# Designing an antibody Fv against aminoglycoside N(6')-acetyltransferase type 1

The target is aminoglycoside N(6')-acetyltransferase type 1, from Bacillota.

Target sequence: MRQADIRDLGKVTQLAHLLWNETPYVNLMEEMERLLRGQTEVVFLAFIGEYPIGFAQCALRYDYVEGTSGLGNVGYLEGIYVRENYRNRGVARALVEYCEDWARSNGCTEFASDCEITNIDSYNFHLNLGFQEANRIICFVKKL

Starting Fv, numbered sequentially along each chain: VH: QVQLQESGPGLVAPSQSLSITCTVSGFSLTKYNINWVRQPPGKGLEWLGMIAKSGKTFYNSALKSRLSISKDNSKSQVFLKMNSLHTDDTARYYCARPYKRQSIYWGQGTTLTVSS VL: DIVLTQSPASLSASVGETVTITCRASGNLNNNVAWYQQKQGKSPQLLVYYAKFLADGVPSRFSGSGSGTQYSLKINSLQPEDFGSYYCQHRPQKSATFGGGTKLEIK

The predicted pose of the binder on its target:
Amino acid sequence: MRQADIRDLGKVTQLAHLLWNETPYVNLMEEMERLLRGQTEVVFLAFIGEYPIGFAQCALRYDYVEGTSGLGNVGYLEGIYVRENYRNRGVARALVEYCEDWARSNGCTEFASDCEITNIDSYNFHLNLGFQEANRIICFVKKL
Amino acid sequence: QVQLQESGPGLVAPSQSLSITCTVSGFSLTKYNINWVRQPPGKGLEWLGMIAKSGKTFYNSALKSRLSISKDNSKSQVFLKMNSLHTDDTARYYCARPYKRQSIYWGQGTTLTVSS
Amino acid sequence: DIVLTQSPASLSASVGETVTITCRASGNLNNNVAWYQQKQGKSPQLLVYYAKFLADGVPSRFSGSGSGTQYSLKINSLQPEDFGSYYCQHRPQKSATFGGGTKLEIK
């Protein structure tokens, strides 16, 4: 596993699009390029040989994050994806650990994330990694 | 396009109450925090408080006894209420949305004058 | 509570000059410092976040620096559109504090 840089833009965007497939690919590539050139977000990549099998994106959050103490800097897991054939091998846990270490090196004392309430797999994933549930929200929509 | 727009009474007498509404569009109040900031004429910015996406509120400690922030997620509105107004509360009042992309969106502000 | 002291309170400079504005804190801010520009009659706009990173669309002539209790905003090669007021802000999770502001007048 290693930190991605701008030379990895294609690999990062490809994996990120598997996670955020409703975002147009060009728009996602522009966002990934911006974050890879910046210094308050990071992407870690996991490989088998030269083949990218997963990624995690994390960032520094300076706005209020639910469930935090309110006293320190907060790292935030923005997204994580591991290709189906490589799941349940500790890859996602290792990616999160890299994100946590990066957050610590940037002065963070707390690490947070979110998922949709109906995404039971993500919910259980976060609990198994030692996150605590901080809050829930219910969203409504009505077609007119 | 993300937009915030403040609306309020413009002129209020001392000792009365203020209610200012921030109407937002282009995003959901269930996903973003909203801050309130004011600026007296010719003076600097003063943070008043915020309402988190969860509905939790935090206030400037010097003003918290007089402030109340609430919202209606379904109407995309955030409300600032201030009681016991003084002439020193004369200011331009802004709502703002900070977020992870290091972007902050401000309304254009609404002026409140407190005068007898 | 953290107090931010911003200096100078005002300054005049010519187009093409370089200026520096400082923000001093009563305690360690851990780089959680933002800088805002406010042009006359307009809402504030973010210039710098987390002490040194430029917000989207901000020209590279702006730069932020500092650590601990002292932070600075530098504007290289001033342009006519740079006049206005500048504010530093510390934004911990449950509150925010602005500096007193610096009014920059272009000669």

All structures and binding effects here come from computation, not measurement.

## 1. What do VH Phe58→Lys, VH Arg101→Tyr, VL Tyr49→Arg and VL Tyr50→Phe do together?

Predicted binding is weaker, so the starting design remains the parent sequence. The replacements span CDR-H2, CDR-H3, the VL framework and CDR-L2, respectively. Neither design settles into a reliable pose, so contacts cannot explain the loss.

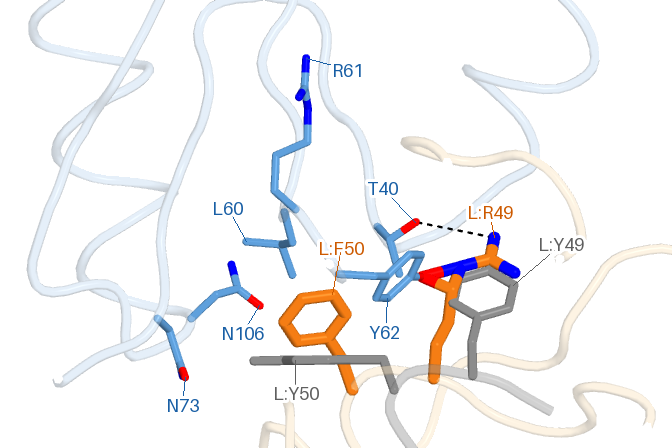
VL Tyr50→Phe and Tyr49→Arg with target Leu60, Arg61, Tyr62 and Asn73, showing old side chains in gray, new ones in orange and target residues in blue. In every panel, a dashed line is a polar contact in that particular model; a bond that most other predictions lack is treated as absent in the text.

## 2. What follows from VH Asn33→Asp with VL Ser95→Pro?

Predicted affinity falls, and the pair is dropped. Aspartate adds a negative charge to CDR-H1 and proline restricts the CDR-L3 backbone, but with the pose still uncertain, neither can be singled out.

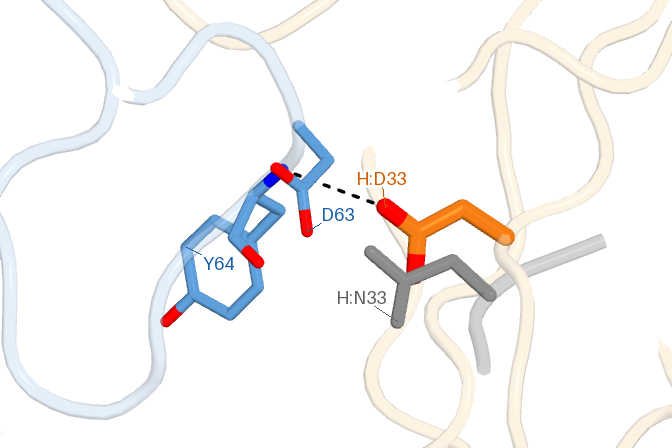
VH Asn33→Asp with target Asp63 and Tyr64.

## 3. How does the design respond to VH Ala52→Ile and VH Gln102→Phe?

The predicted effect is negative, and the parent sequence stays. Both replacements add hydrophobic bulk, in CDR-H2 and CDR-H3 respectively. Again there is no dependable pose from which to read a cause.

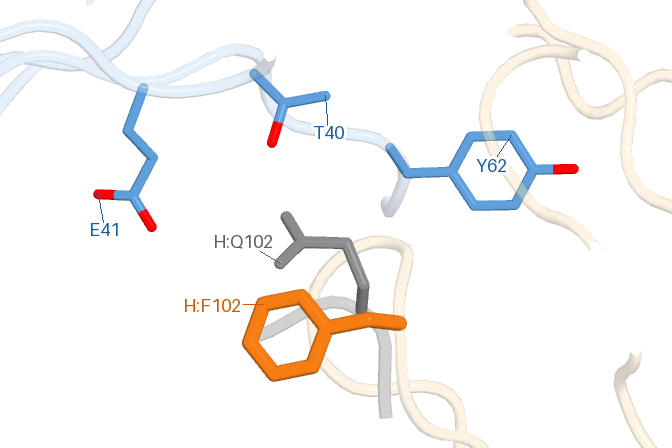
VH Gln102→Phe with target Thr40, Glu41 and Tyr62.

## 4. What does VL Tyr49→Val do?

Predicted binding is stronger, and this design becomes the parent sequence. A credible pose now emerges, with the valine, a framework residue just before CDR-L2, resting against the target's Tyr62. The smaller hydrophobic side chain may leave room for that ring, though the earlier pose is too uncertain to confirm this.

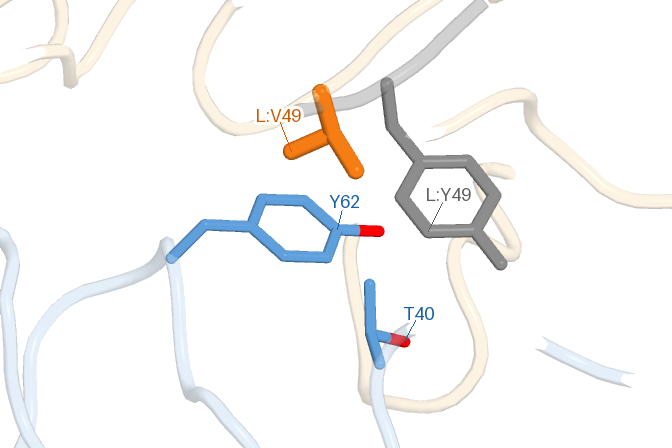
VL Tyr49→Val with target Thr40 and Tyr62.

## 5. Does VH Ser103→Val make a difference?

Predicted affinity is about the same, so serine stays. In CDR-H3 it only grazes the target's Tyr62, and valine finds no lasting partner, suggesting that this side chain contributes little directly. Nearby, VH Lys100 and Arg101 move close to the like-charged target residues Arg61 and Arg34, with no evident net cost.

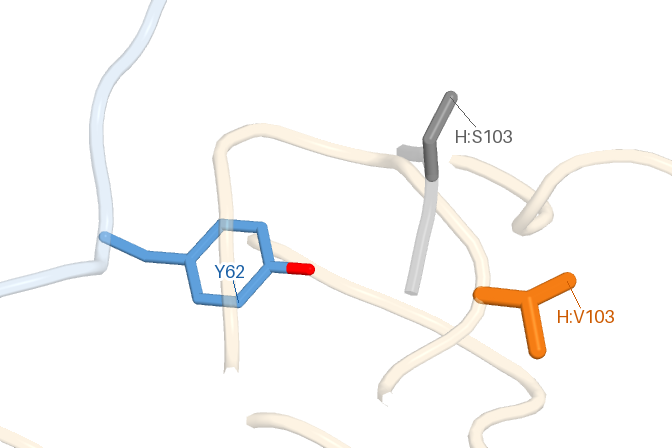
VH Ser103→Val with target Tyr62.

## 6. What comes of VH Ser103→Ala with VL Asn32→Tyr?

Predicted binding weakens, and neither is kept. VL Asn32 in CDR-L1 only brushes the target's Asn73, whereas tyrosine lies against target Leu71, Gly72 and Asn73 and hydrogen-bonds to their backbone.

Meanwhile, the alanine loses serine's faint touch on target Tyr62, VL Asn30 loses its backbone hydrogen bond to target Asn73, and VH Arg101 leaves target Glu31. These losses may outweigh the gains: new contacts at one position need not improve the whole interface.

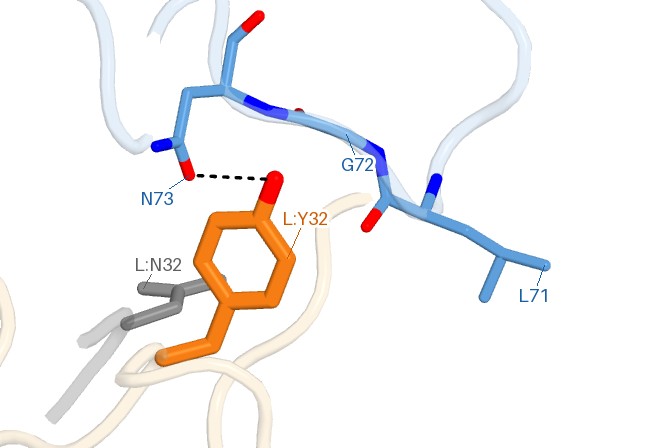
VL Asn32→Tyr with target Leu71, Gly72 and Asn73.

## 7. What is the effect of VL Tyr50→Ser?

Predicted binding is essentially unchanged, and the parent sequence keeps tyrosine. This CDR-L2 ring lies against target Leu60, Arg61, Tyr62 and Asn73 and hydrogen-bonds to the backbone of Arg61 and Tyr62. Serine offers only a hydrogen bond to target Asn73, while VH Gln102 gains one to the backbone of target Leu60. Those bonds may compensate, and the ring appears dispensable despite its broad contact.

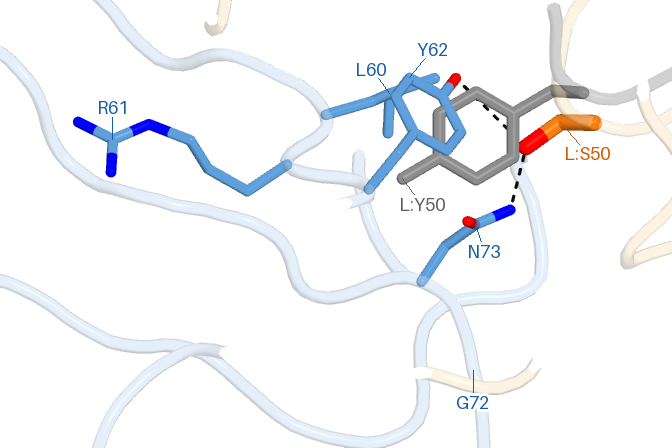
VL Tyr50→Ser with target Leu60, Arg61, Tyr62 and Asn73.

## 8. What happens with VH Ser54→Asp and VH Pro98→Ala?

Predicted affinity falls, so both are discarded. In the parent sequence, Ser54 of CDR-H2 hydrogen-bonds to target Glu66, and Pro98 of CDR-H3 sits against target Tyr62 and Asp63. The variant has no reliable pose. Aspartate could repel the glutamate, and alanine gives up proline's rigidity and some surface, so either may be responsible.

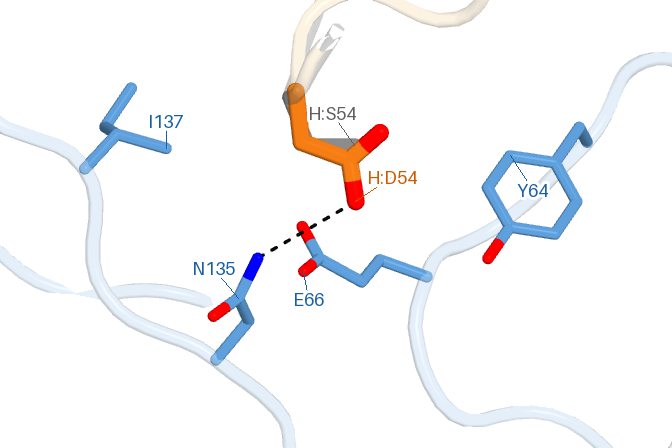
VH Ser54→Asp with target Tyr64 and Glu66.

## 9. How do VH Asn33→Arg, VH Met50→Leu, VH Ser103→His and VL Tyr50→His fare?

Predicted binding is much weaker, and the set is dropped. Beforehand, VH Asn33 hydrogen-bonds to target Asp63 and the backbone of Tyr64, and VH Met50 in CDR-H2 leans on that same tyrosine. VH Ser103 and VL Tyr50 both meet target Tyr62. Afterward, the pose is uncertain. Disturbing several contacts along one target loop may be too much, but the share of each replacement is unknown.

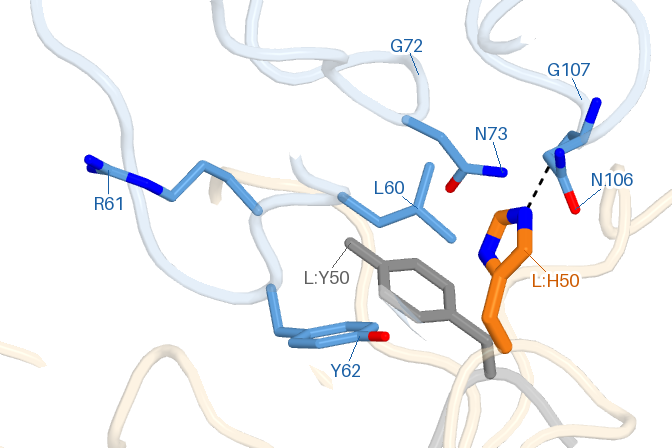
VL Tyr50→His with target Leu60, Arg61, Tyr62 and Asn73.

## 10. What results from VH Asn33→Ser with VH Ser103→Gly?

The predicted effect is negative, leaving the parent sequence in place. The shorter serine at VH 33 keeps the hydrogen bond to target Asp63 but loses the one to the Tyr64 backbone. Glycine makes no stable contact and may loosen CDR-H3, where VH Gln102 loses its hold on target Thr40. This step cannot separate the two effects.

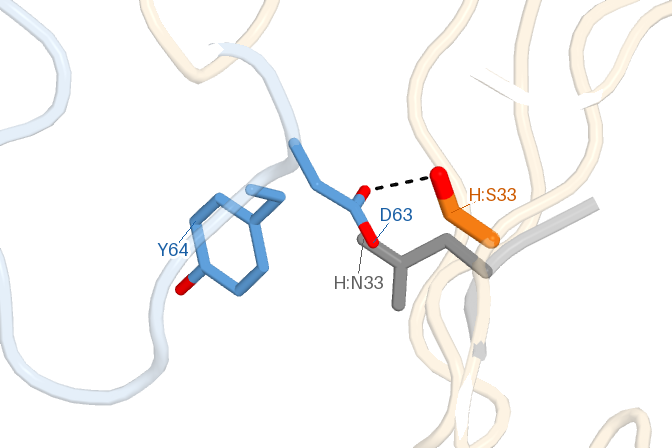
VH Asn33→Ser with target Asp63 and Tyr64.

## 11. What about VH Phe58→Trp with VH Tyr99→Phe?

Predicted affinity holds roughly level, and the pair is not carried forward. Tryptophan meets target Tyr64 just as phenylalanine does, suggesting that either ring can serve. VH Tyr99 in CDR-H3 only skims target Arg61, Tyr62 and Asp63, so there is little contact to lose. A new salt bridge between VL Arg91 and target Asp63 brings no net predicted gain.

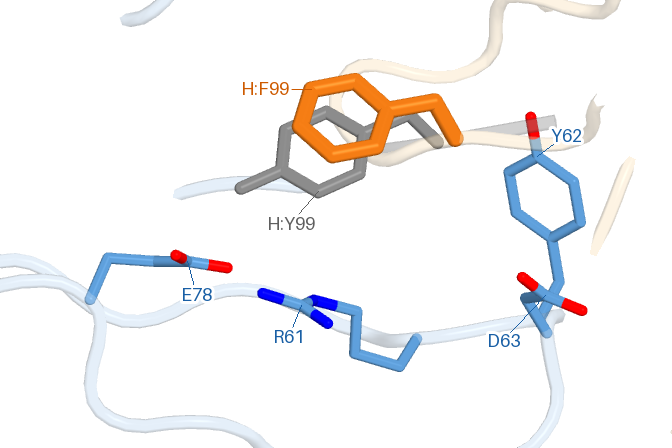
VH Tyr99→Phe with target Arg61, Tyr62 and Asp63.

## 12. Where do VL Phe53→Asn and VL Gln93→Phe lead?

Predicted affinity rises, and both join the parent sequence. In CDR-L2, asparagine gives up phenylalanine's contact with target Thr40, stays against Gln39 and Leu60, and adds a hydrogen bond to the Gln39 backbone.

In CDR-L3, glutamine touches target Tyr64 and Gly70, while the new phenylalanine spreads across Tyr62, Asp63, Tyr64 and Gly72. The backbone hydrogen bond to target Gly70 survives. A polar group beside accessible backbone and a ring among tyrosines both make chemical sense, but the credit belongs to the pair.

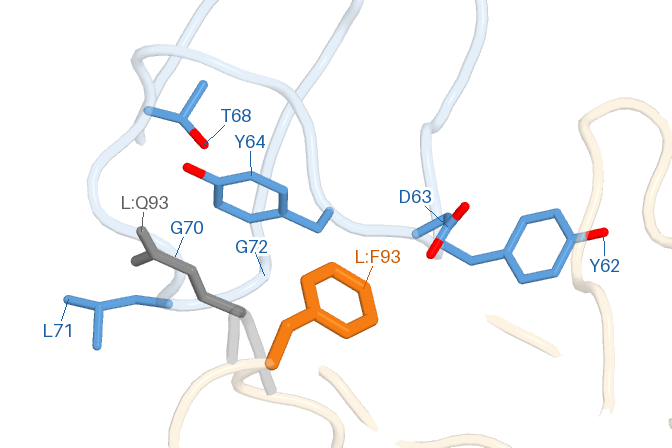
VL Gln93→Phe with target Tyr62, Asp63, Tyr64, Gly70 and Gly72.

## 13. What is the effect of VH Asn33→Ser, VH Arg101→Tyr, VH Gln102→Ser and VL Tyr50→Arg?

Predicted binding strengthens, and all four enter the parent sequence. VH Arg101 has a salt bridge to target Glu31. Tyrosine instead settles against target Glu41, Ala59, Arg61 and Glu78, hydrogen-bonding to Glu78. VH Lys100 shifts too, losing its salt bridge to target Glu78 and its unfavorable closeness to Arg61 while forming backbone hydrogen bonds with Tyr62 and Asp63.

At VL 50, arginine leaves target Arg61 and Tyr62 but stays against Leu60, Asn73 and Cys108. It hydrogen-bonds to target Asn73 and the backbone of Gly72, Asn106 and Gly107, a role suited to a long side chain rich in donors.

Both serines give up contacts: VH 33 lets go of target Asp63 and Tyr64, and VH 102 only grazes Thr40 and Tyr62. VH Arg101→Tyr and Asn33→Ser also appear in steps 1 and 10, respectively, so a losing combination does not rule out its members.

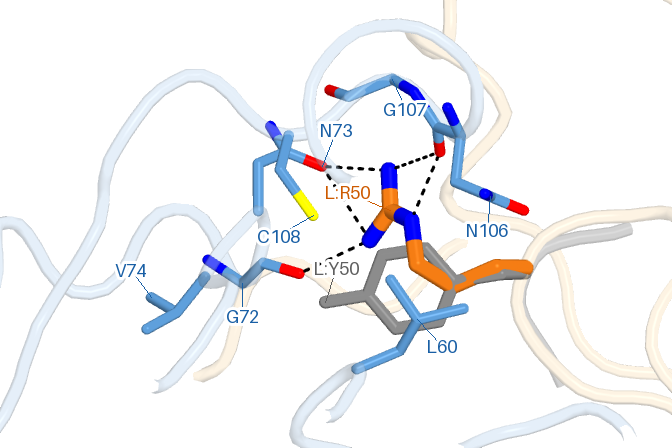
VL Tyr50→Arg with target Leu60, Gly72, Asn73, Asn106, Gly107 and Cys108.

## 14. What does VH Tyr101→Val change?

Predicted affinity falls, so tyrosine stays. Valine touches target Thr40 and Tyr62 instead of the patch formed by Glu41, Ala59, Arg61 and Glu78, and it has no hydroxyl to offer Glu78. The backbone pairing with target Tyr62 and Asp63 slips from VH Lys100 to Tyr99, and a new salt bridge from VH Lys100 to target Glu41 does not make up the loss. This lone replacement suggests that tyrosine both fills the patch and holds CDR-H3 in register.

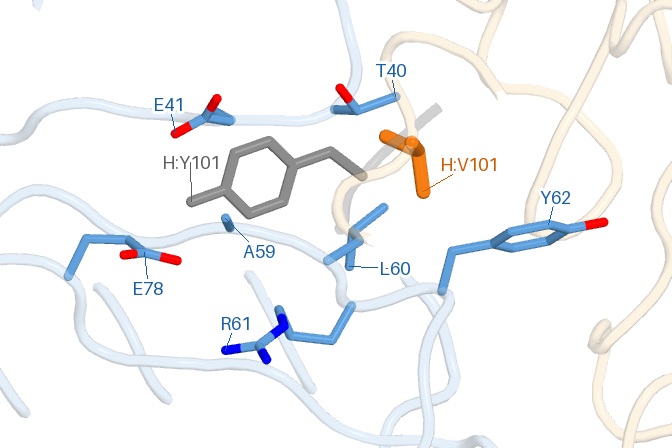
VH Tyr101→Val with target Thr40, Glu41, Ala59, Arg61, Tyr62 and Glu78.

## 15. How much does VH Ser102→Gly matter?

The predicted effect is about neutral, and serine is retained. It only brushes target Thr40 and Tyr62, and glycine still brushes Tyr62. VH Lys100 loses its backbone bonds to target Asp63 while VH Tyr101 gains one to target Thr40, changes that may offset each other.

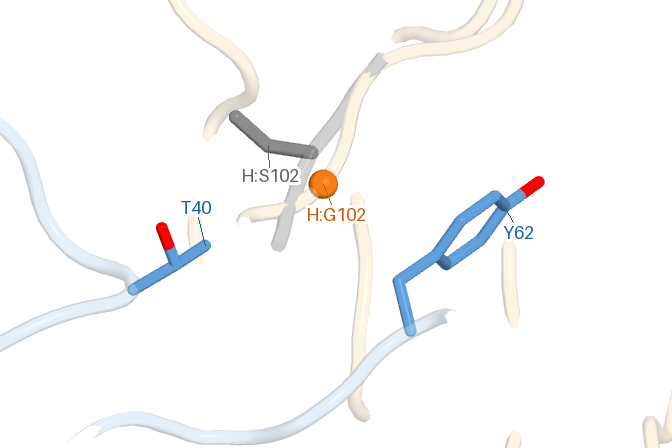
VH Ser102→Gly with target Thr40 and Tyr62.

## Which design comes out ahead?

The design from step 13 is best overall, carrying the replacements of steps 4, 12 and 13. Its predicted binding is far stronger than that of the start, and its modelled interface is moderately confident.

Final Fv: VH: QVQLQESGPGLVAPSQSLSITCTVSGFSLTKYSINWVRQPPGKGLEWLGMIAKSGKTFYNSALKSRLSISKDNSKSQVFLKMNSLHTDDTARYYCARPYKYSSIYWGQGTTLTVSS VL: DIVLTQSPASLSASVGETVTITCRASGNLNNNVAWYQQKQGKSPQLLVVRAKNLADGVPSRFSGSGSGTQYSLKINSLQPEDFGSYYCQHRPFKSATFGGGTKLEIK

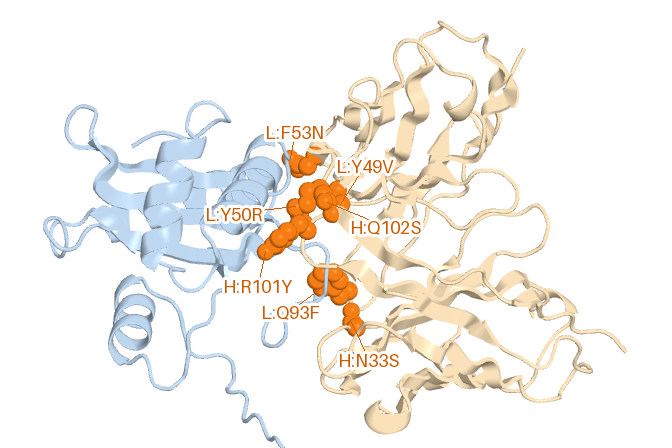
The final complex, with the target in pale blue, the binder in pale orange and side chains that differ from the start as orange spheres.

## What does this target want from a binder?

The predictions favor enclosing the target's Tyr62 and Tyr64 with hydrophobic and aromatic side chains. A compact valine at VL 49 meets Tyr62 alongside VL Leu46 and VH Pro98 and Ile104, while VL Tyr36 and Arg91 supply hydrogen bonds. VH Met50, Ala52 and Phe58 cover Tyr64, and VL Phe93 spans both rings.

They also favor tyrosine at VH 101, reaching target Glu78, with the VH Lys100 backbone paired to target Tyr62 and Asp63. Polar groups suit the surrounding sites: VL Arg50 for target Asn73 and nearby backbone, VL Asn53 for Asn106, VH Ser54 for Glu66, and VL Asp56 for Arg34. These assignments rest on modelled contacts and combined replacements, so they are less certain than VL Val49 and VH Tyr101.

The predictions argue against restoring tyrosine at VL 49 or shrinking VH 101 to valine. More tentatively, they discourage an acid facing target Glu66 and several simultaneous changes along target Tyr62 to Tyr64 like those of step 9.